Antibody replacements against a Neorhizobium DJ-1/PfpI family protein

The binder covers a patch of helices and adjoining loops on a DJ-1/PfpI family protein from Neorhizobium, a surface that mixes charged and nonpolar side chains. All structures and outcomes here come from computational predictions of the interface, not from measurement.

The target sequence, possibly one domain of the protein: MVNPDKLRLDPKALALVRGYVAAGKPVASICHGPRLLVEADVLPGRRATAWYSIRTDLKNVGATIVDEEVVLDGNIITSRMPSDLPAFNRAIVAALRTERKGTTSRRVLQKEVA

The starting binder, an antibody Fv: VH: EVQLVESGGGLVQPGGSLRLSCAASGFTFSYNYMSWVRQAPGKGLEWVSVIFSNGNTKYADSVKGRFTISRHNSKNTLYLQMNSLRAEDTAVYYCARGYSLFDVWGQGTTVTVSS VL: DIVMTQSPSFLSASVGDRVTITCRASQGGSYYTLAWYQQKPGKAPKLLIYAADYLQSGVPSRFSGSGSGTEFTLTISSLQPEDFATYYCQQRDKSLRLTFGQGTKLEIK

Computed backbone of the complex, before any changes:
Amino acid sequence: MVNPDKLRLDPKALALVRGYVAAGKPVASICHGPRLLVEADVLPGRRATAWYSIRTDLKNVGATIVDEEVVLDGNIITSRMPSDLPAFNRAIVAALRTERKGTTSRRVLQKEVA
Amino acid sequence: EVQLVESGGGLVQPGGSLRLSCAASGFTFSYNYMSWVRQAPGKGLEWVSVIFSNGNTKYADSVKGRFTISRHNSKNTLYLQMNSLRAEDTAVYYCARGYSLFDVWGQGTTVTVSS
Amino acid sequence: DIVMTQSPSFLSASVGDRVTITCRASQGGSYYTLAWYQQKPGKAPKLLIYAADYLQSGVPSRFSGSGSGTEFTLTISSLQPEDFATYYCQQRDKSLRLTFGQGTKLEIK
């Protein structure tokens, strides 16, 4: 796991995530994708989940780790693994449908490392 | 377009109280962490407090028990209630969006605690 | 608690110089939220670098950050007149509290 620290995240992706969270737009991430949320510093004080191998990284930046197939905390949606995709996708669709007073974009940021 | 405007600063005697406000615009306030950061005259930056999007709070040890951060989401307003003020609380108080990454700052409001 | 110590506290340099400012944390660890700020007199601070080495949008490419663990650096590759300011590093500790370095005042010769 120390060697994955060489995986520098795209600065444009980090800026986009930070912008989406700040604007209240839905941000969804699954498996190793929540690493992007760690780097964007949008997880302090939030409930979240991820692939088991990166959960300590989330905890270290102040997230409360939840071992569930989908975790919603405001506009942030996280899941653990590919078998969680049905629940993950339902949460995304629900988030898009509740965007309705013109405050939520139809776009949802998704990050997934299969 | 994204803007933070602080108000409520002024001169107060030691032991007194003061309430700061910060009006936010140009972003969805309720989804964002909000912080107060202060700077004493001629000194560096000091983080004071954060309120998370879920309403949970954290304080610097120097203000814990005396200051209360709060927010009113429908008014897009952040507050800092300061009680039992001391001379060392004299500073410019900045409202900032975020917690570990302060990407938007207000221009600050000055609090002077003096006899 | 964590103490963030910057060196130097004061720096005088010429336009075109390469400038390096160091920030050391009293406690080790991997913190993705190490940030650098620029503050000009009478102004609020401005975010330059986040996550130790990512450049904030709109910040000139002459600014860069590096480091990990307990030691971090901010580099200005070719100093410009508008870079005259005070620079602060900032990190979050394990108790979720934030600490700024004491600042580095950069003056242009």

Numbering runs sequentially along each chain, not by an antibody scheme. Binder residues are marked heavy or light. Each candidate is made from and compared with the reference, the best design so far. At first this is the starting Fv, which cannot be placed reliably on the target.

1. Q: What does heavy S53L/light Y32W do? A: Predicted binding is reduced. Both replacements add hydrophobic bulk, in CDR-H2 and CDR-L1 respectively. Neither the candidate nor the reference has a dependable pose, so contacts cannot explain the result. The starting design remains the reference.

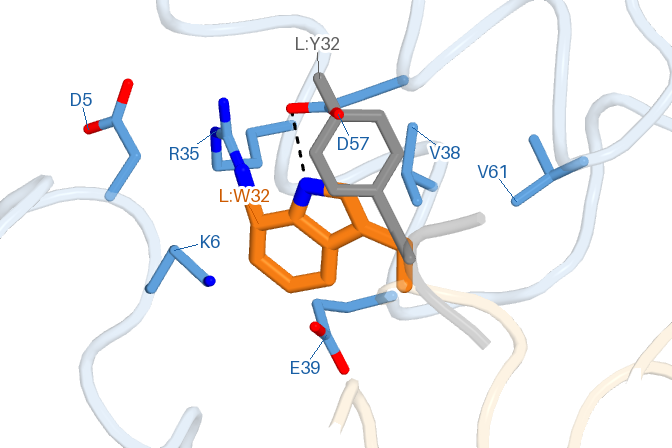
Light Y32W is overlaid with the old side chain in gray, the new in orange, and target residues including K6, R35 and E39 in blue. The close-ups each come from a single predicted structure, whose polar contacts are dashed; the description keeps to bonds found in a majority of the models.

2. Q: What follows from heavy S100G, in CDR-H3? A: Predicted binding is improved, and this candidate becomes the reference. The Fv now takes a well-defined position, with heavy G100 just grazing target D41. So faint a contact explains little, but glycine's small size and backbone freedom may let the loop settle against the target.

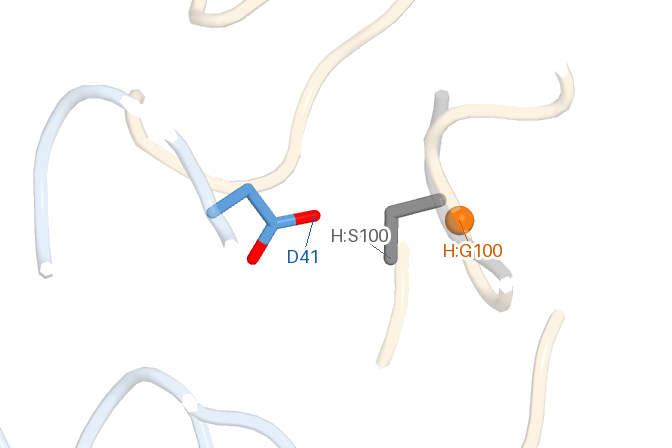
Heavy S100G is shown with target D41.

3. Q: How does light S30E, in CDR-L1, fare? A: It greatly reduces predicted binding and is dropped. The serine only brushes target N60 and V61, yet with glutamate the Fv's placement becomes uncertain. A longer, charged side chain may be hard to accommodate here without a positive partner.

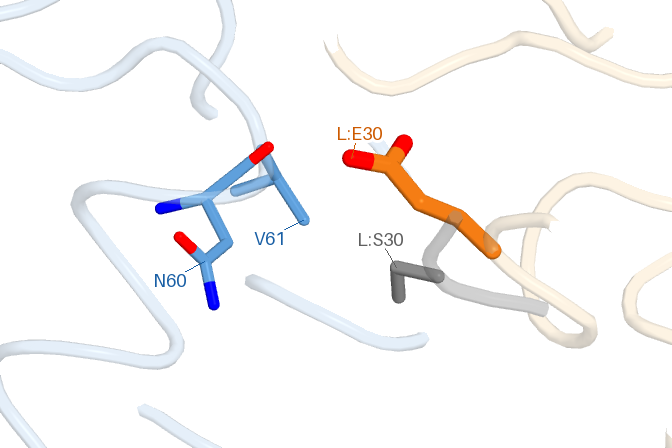
Light S30E appears beside target N60 and V61.

4. Q: What happens with heavy L101G, in CDR-H3? A: Predicted binding is reduced, so leucine stays. It rests against target R18 and D41 in the reference, whereas the glycine candidate has no reliable pose. Removing the side chain probably takes away useful packing and may loosen the loop.

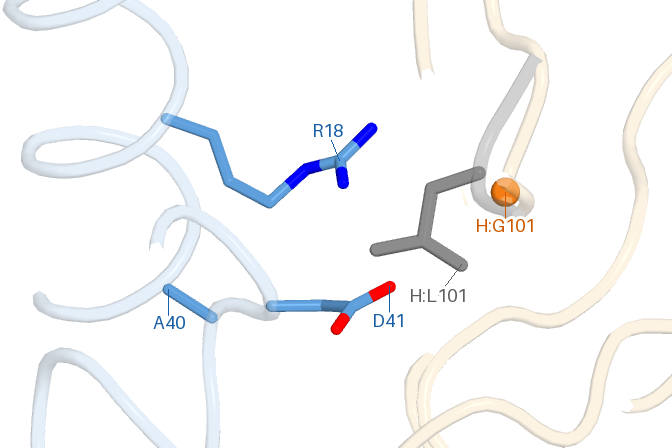
Heavy L101G is overlaid near target R18, A40 and D41.

5. Q: And heavy L101K, at the same position? A: Predicted binding is sharply reduced, and the reference stands. Leucine's packing against target R18 and D41 gives way to an uncertain pose. Lysine could in principle pair with the aspartate, but repulsion from the arginine may matter more.

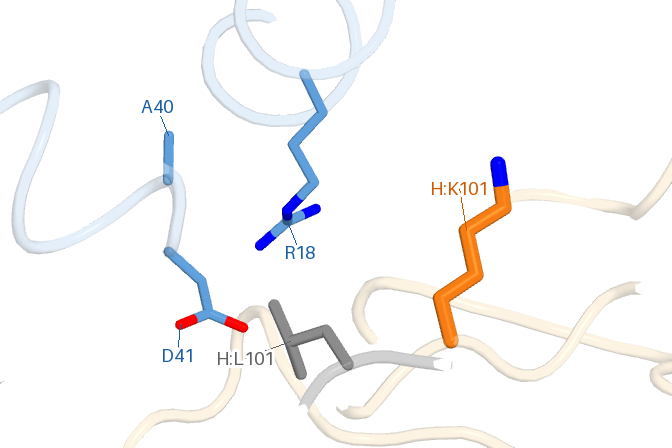
Heavy L101K is drawn with target R18, A40 and D41.

6. Q: What is the effect of light Q56E, in CDR-L2? A: It improves predicted binding and is carried forward. Glutamine hardly reaches target R18, while glutamate, similar in size but negative, forms a salt bridge with it, the likely source of the gain. Elsewhere, heavy T28 gains a backbone-to-backbone hydrogen bond with target A22 and packing against G24, and heavy Y33 meets target V42. Light Y32 loses its hydrogen bond to target R35.

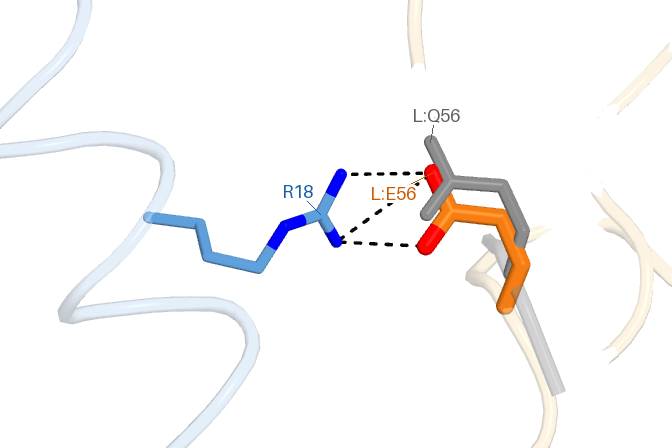
Light Q56E is shown with target R18.

7. Q: How does heavy T28A, in CDR-H1, compare? A: Predicted binding is improved, making this the reference. Alanine keeps the backbone hydrogen bond with target A22 and the packing against A23. It gives up threonine's hydrogen bond to the target A23 backbone and its contact with G24, while heavy Y31 loses a backbone hydrogen bond to target R46. These losses do not explain the gain, though a smaller side chain may sit more easily against this helix end.

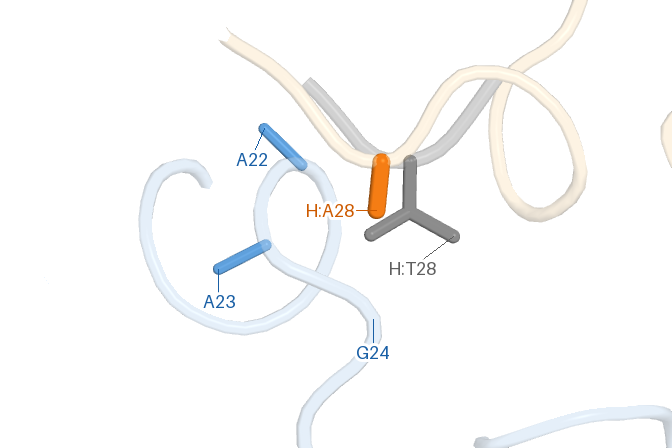
Heavy T28A appears with target A22, A23 and G24.

8. Q: What does heavy L101K do in this newer reference? A: Again predicted binding is greatly reduced, and leucine is retained. Where leucine lies against target R18 and D41, lysine keeps only the R18 contact and brings like charges together. The salt bridge from light E56 to target R18 disappears, as does the backbone hydrogen bond from light D53 to target R8. Repulsion thus seems to disturb the neighboring interface too.

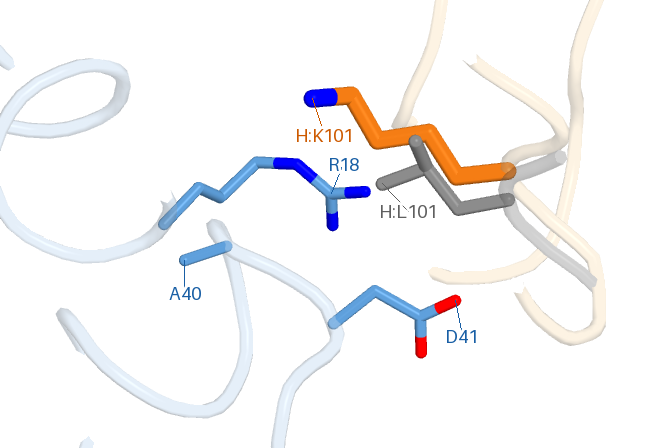
Heavy L101K is shown among target R18, A40 and D41.

9. Q: What comes of heavy N56D/light T33Y? A: This candidate has strongly reduced predicted binding and is set aside. In the reference, heavy N56 in CDR-H2 has no lasting target contact, and light T33 in CDR-L1 leans on target V61. Afterward the Fv cannot be placed with confidence. Tyrosine may crowd the interface, but its effect cannot be separated from that of the new aspartate.

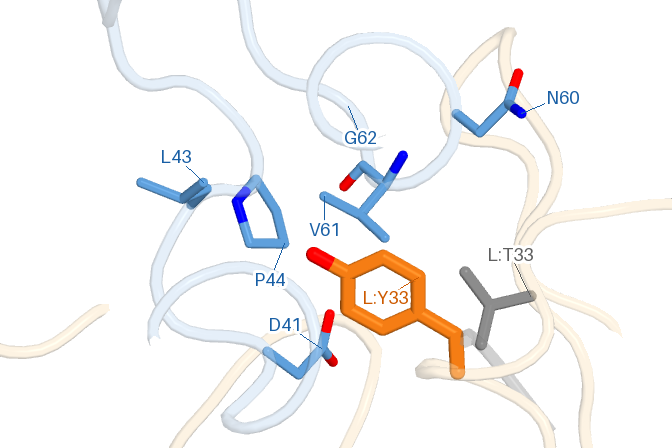
Light T33Y is overlaid near target residues including D41, N60 and V61.

10. Q: What about heavy A28N, in CDR-H1? A: Predicted binding is reduced by a wide margin, so alanine stays. Asparagine still lies against target A23, and adds a hydrogen bond to its backbone and contact with G24. However, alanine's backbone bond with target A22 is gone. Threonine also makes that bond, which suggests that it matters more than side-chain bonding here.

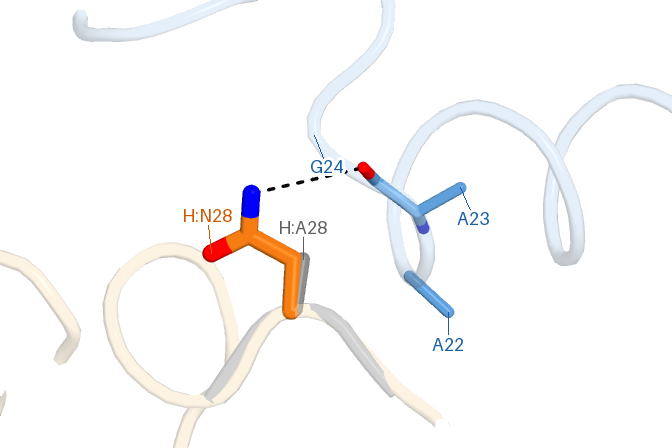
Heavy A28N is drawn beside target A22, A23 and G24.

11. Q: How does heavy F102M, in CDR-H3, turn out? A: Predicted binding is essentially unchanged, and the replacement is not kept. Neither side chain touches the target consistently. Hydrogen bonds appear from the heavy G100 backbone to target D41 and from light Y54 to target E39. Light R92 trades its hydrogen bond to the target V61 backbone for packing, and heavy N32 loses its packing against target A22. These shifts may roughly cancel.

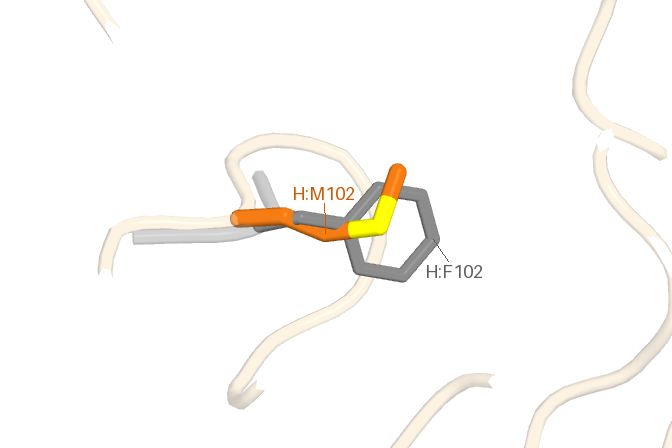
Heavy F102M is shown with no target residue close enough to draw.

12. Q: What results from light R92G, in CDR-L3? A: Predicted binding is greatly reduced, and arginine remains. It forms a salt bridge with target D41, lies against P44 and hydrogen-bonds to the V61 backbone. Glycine has no side chain to do this work, and the pose becomes unreliable, suggesting that the arginine anchors the Fv.

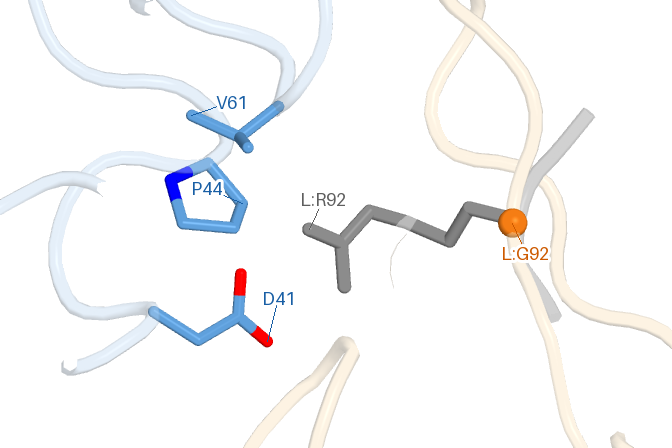
Light R92G is overlaid with target D41, P44 and V61.

13. Q: How does heavy F52Y/light Y31H fare? A: The pair sharply reduces predicted binding and is discarded. At heavy position 52, in CDR-H2, either ring covers target P44 and G45. In CDR-L1, light Y31 rests against target N3 and K6 and hydrogen-bonds to E39, whereas histidine holds no steady contact. Target K6 also loses a hydrogen bond from the light A51 backbone and a salt bridge with light D53. The contacts point toward the shorter histidine, but neither replacement is tested alone.

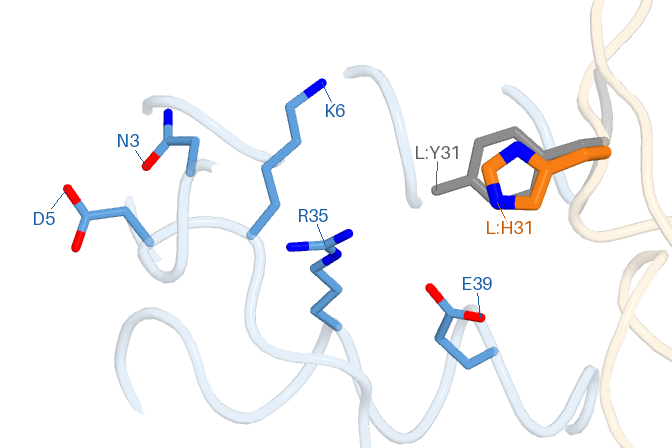
Light Y31H appears with target N3, D5, K6, R35 and E39.

14. Q: What does heavy L101F, in CDR-H3, do? A: It leaves predicted binding about the same, so the reference keeps leucine. Phenylalanine preserves the packing against target R18 and D41 and also reaches A40. Heavy G100 gains a backbone hydrogen bond to target D41, but packing is lost between heavy N32 and target A22, and between light L96 and target G62. Taken with the glycine and lysine candidates, this suggests that a sizable nonpolar side chain suits the position.

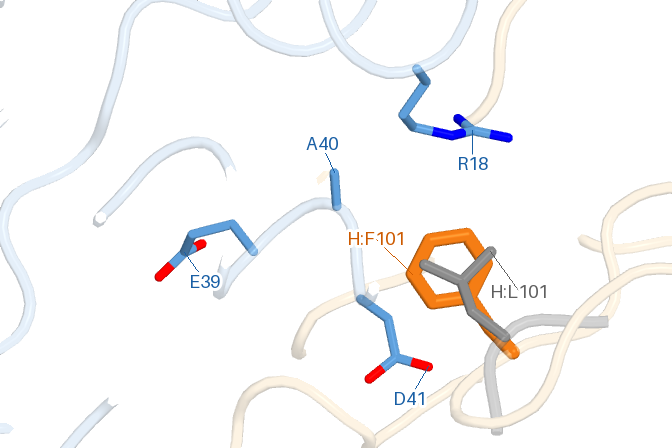
Heavy L101F is drawn with target R18, E39, A40 and D41.

15. Q: What happens with heavy S53P/light T33K? A: Predicted binding is improved, and both replacements are kept. In CDR-L1, threonine's packing against target V61 gives way to a lysine salt bridge with target E39. In CDR-H2, proline only skims target R46, as serine does, but may stiffen the loop. Heavy G100 gains a backbone hydrogen bond to target D41. Heavy Y33 loses its hydrogen bond to target R46, and heavy L101 and light Y31 stop packing against target R18 and K6, respectively. The new charge pair is a plausible cause, though either replacement could contribute.

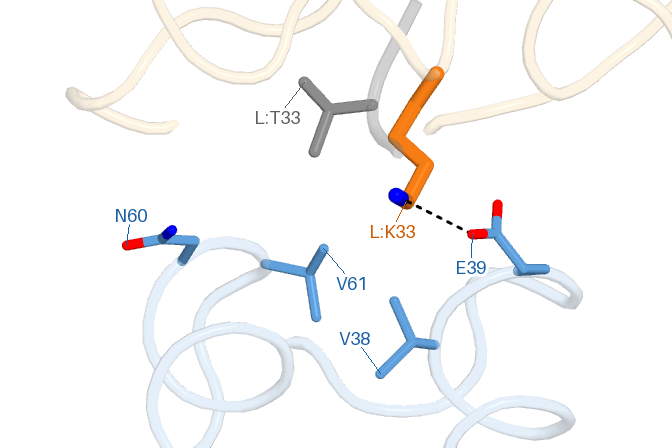
Light T33K is shown with target V38, E39, N60 and V61.

Candidate 15 is the best overall, carrying heavy T28A/S53P/S100G and light T33K/Q56E. Its predicted binding is greatly improved over the start, and its interface is modelled with confidence.

Its sequence: VH: EVQLVESGGGLVQPGGSLRLSCAASGFAFSYNYMSWVRQAPGKGLEWVSVIFPNGNTKYADSVKGRFTISRHNSKNTLYLQMNSLRAEDTAVYYCARGYGLFDVWGQGTTVTVSS VL: DIVMTQSPSFLSASVGDRVTITCRASQGGSYYKLAWYQQKPGKAPKLLIYAADYLESGVPSRFSGSGSGTEFTLTISSLQPEDFATYYCQQRDKSLRLTFGQGTKLEIK

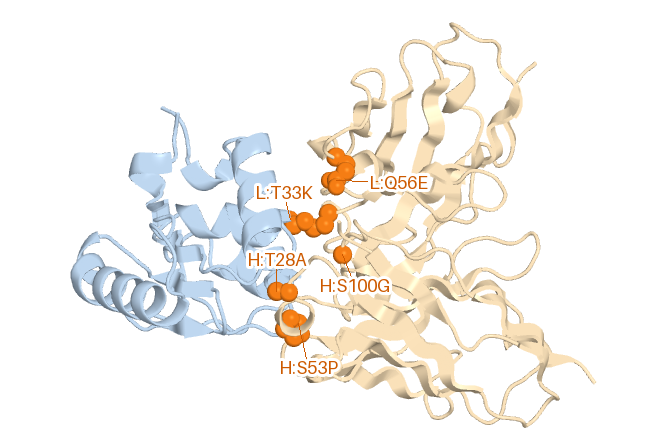
The final complex is shown with the target in pale blue, the binder in pale orange, and side chains that differ from the start as orange spheres.

Against this target, the predictions favor matched charges. Acidic side chains at light 56 and heavy 103 meet target R18, and light D53 meets target R8. Basic light K33 and R92 pair with target E39 and D41, respectively.

Aromatic side chains supply much of the modelled packing. Heavy Y33, F52 and Y99 gather around target P44, and heavy Y31 covers target G24 and N75. Light Y50 lies against target R18, and light Y54 against target R8, L9 and L14. Small residues are favored where the binder's backbone makes the hydrogen bond: alanine at heavy 28, facing target A22, and glycine at heavy 100, facing target D41. Heavy 101 does best with leucine or phenylalanine.

The predictions disfavor lysine or glycine at heavy 101, glycine at light 92, asparagine at heavy 28 and glutamate at light 30. Histidine at light 31 and tyrosine at light 33 also call for caution, although each is seen only alongside another replacement.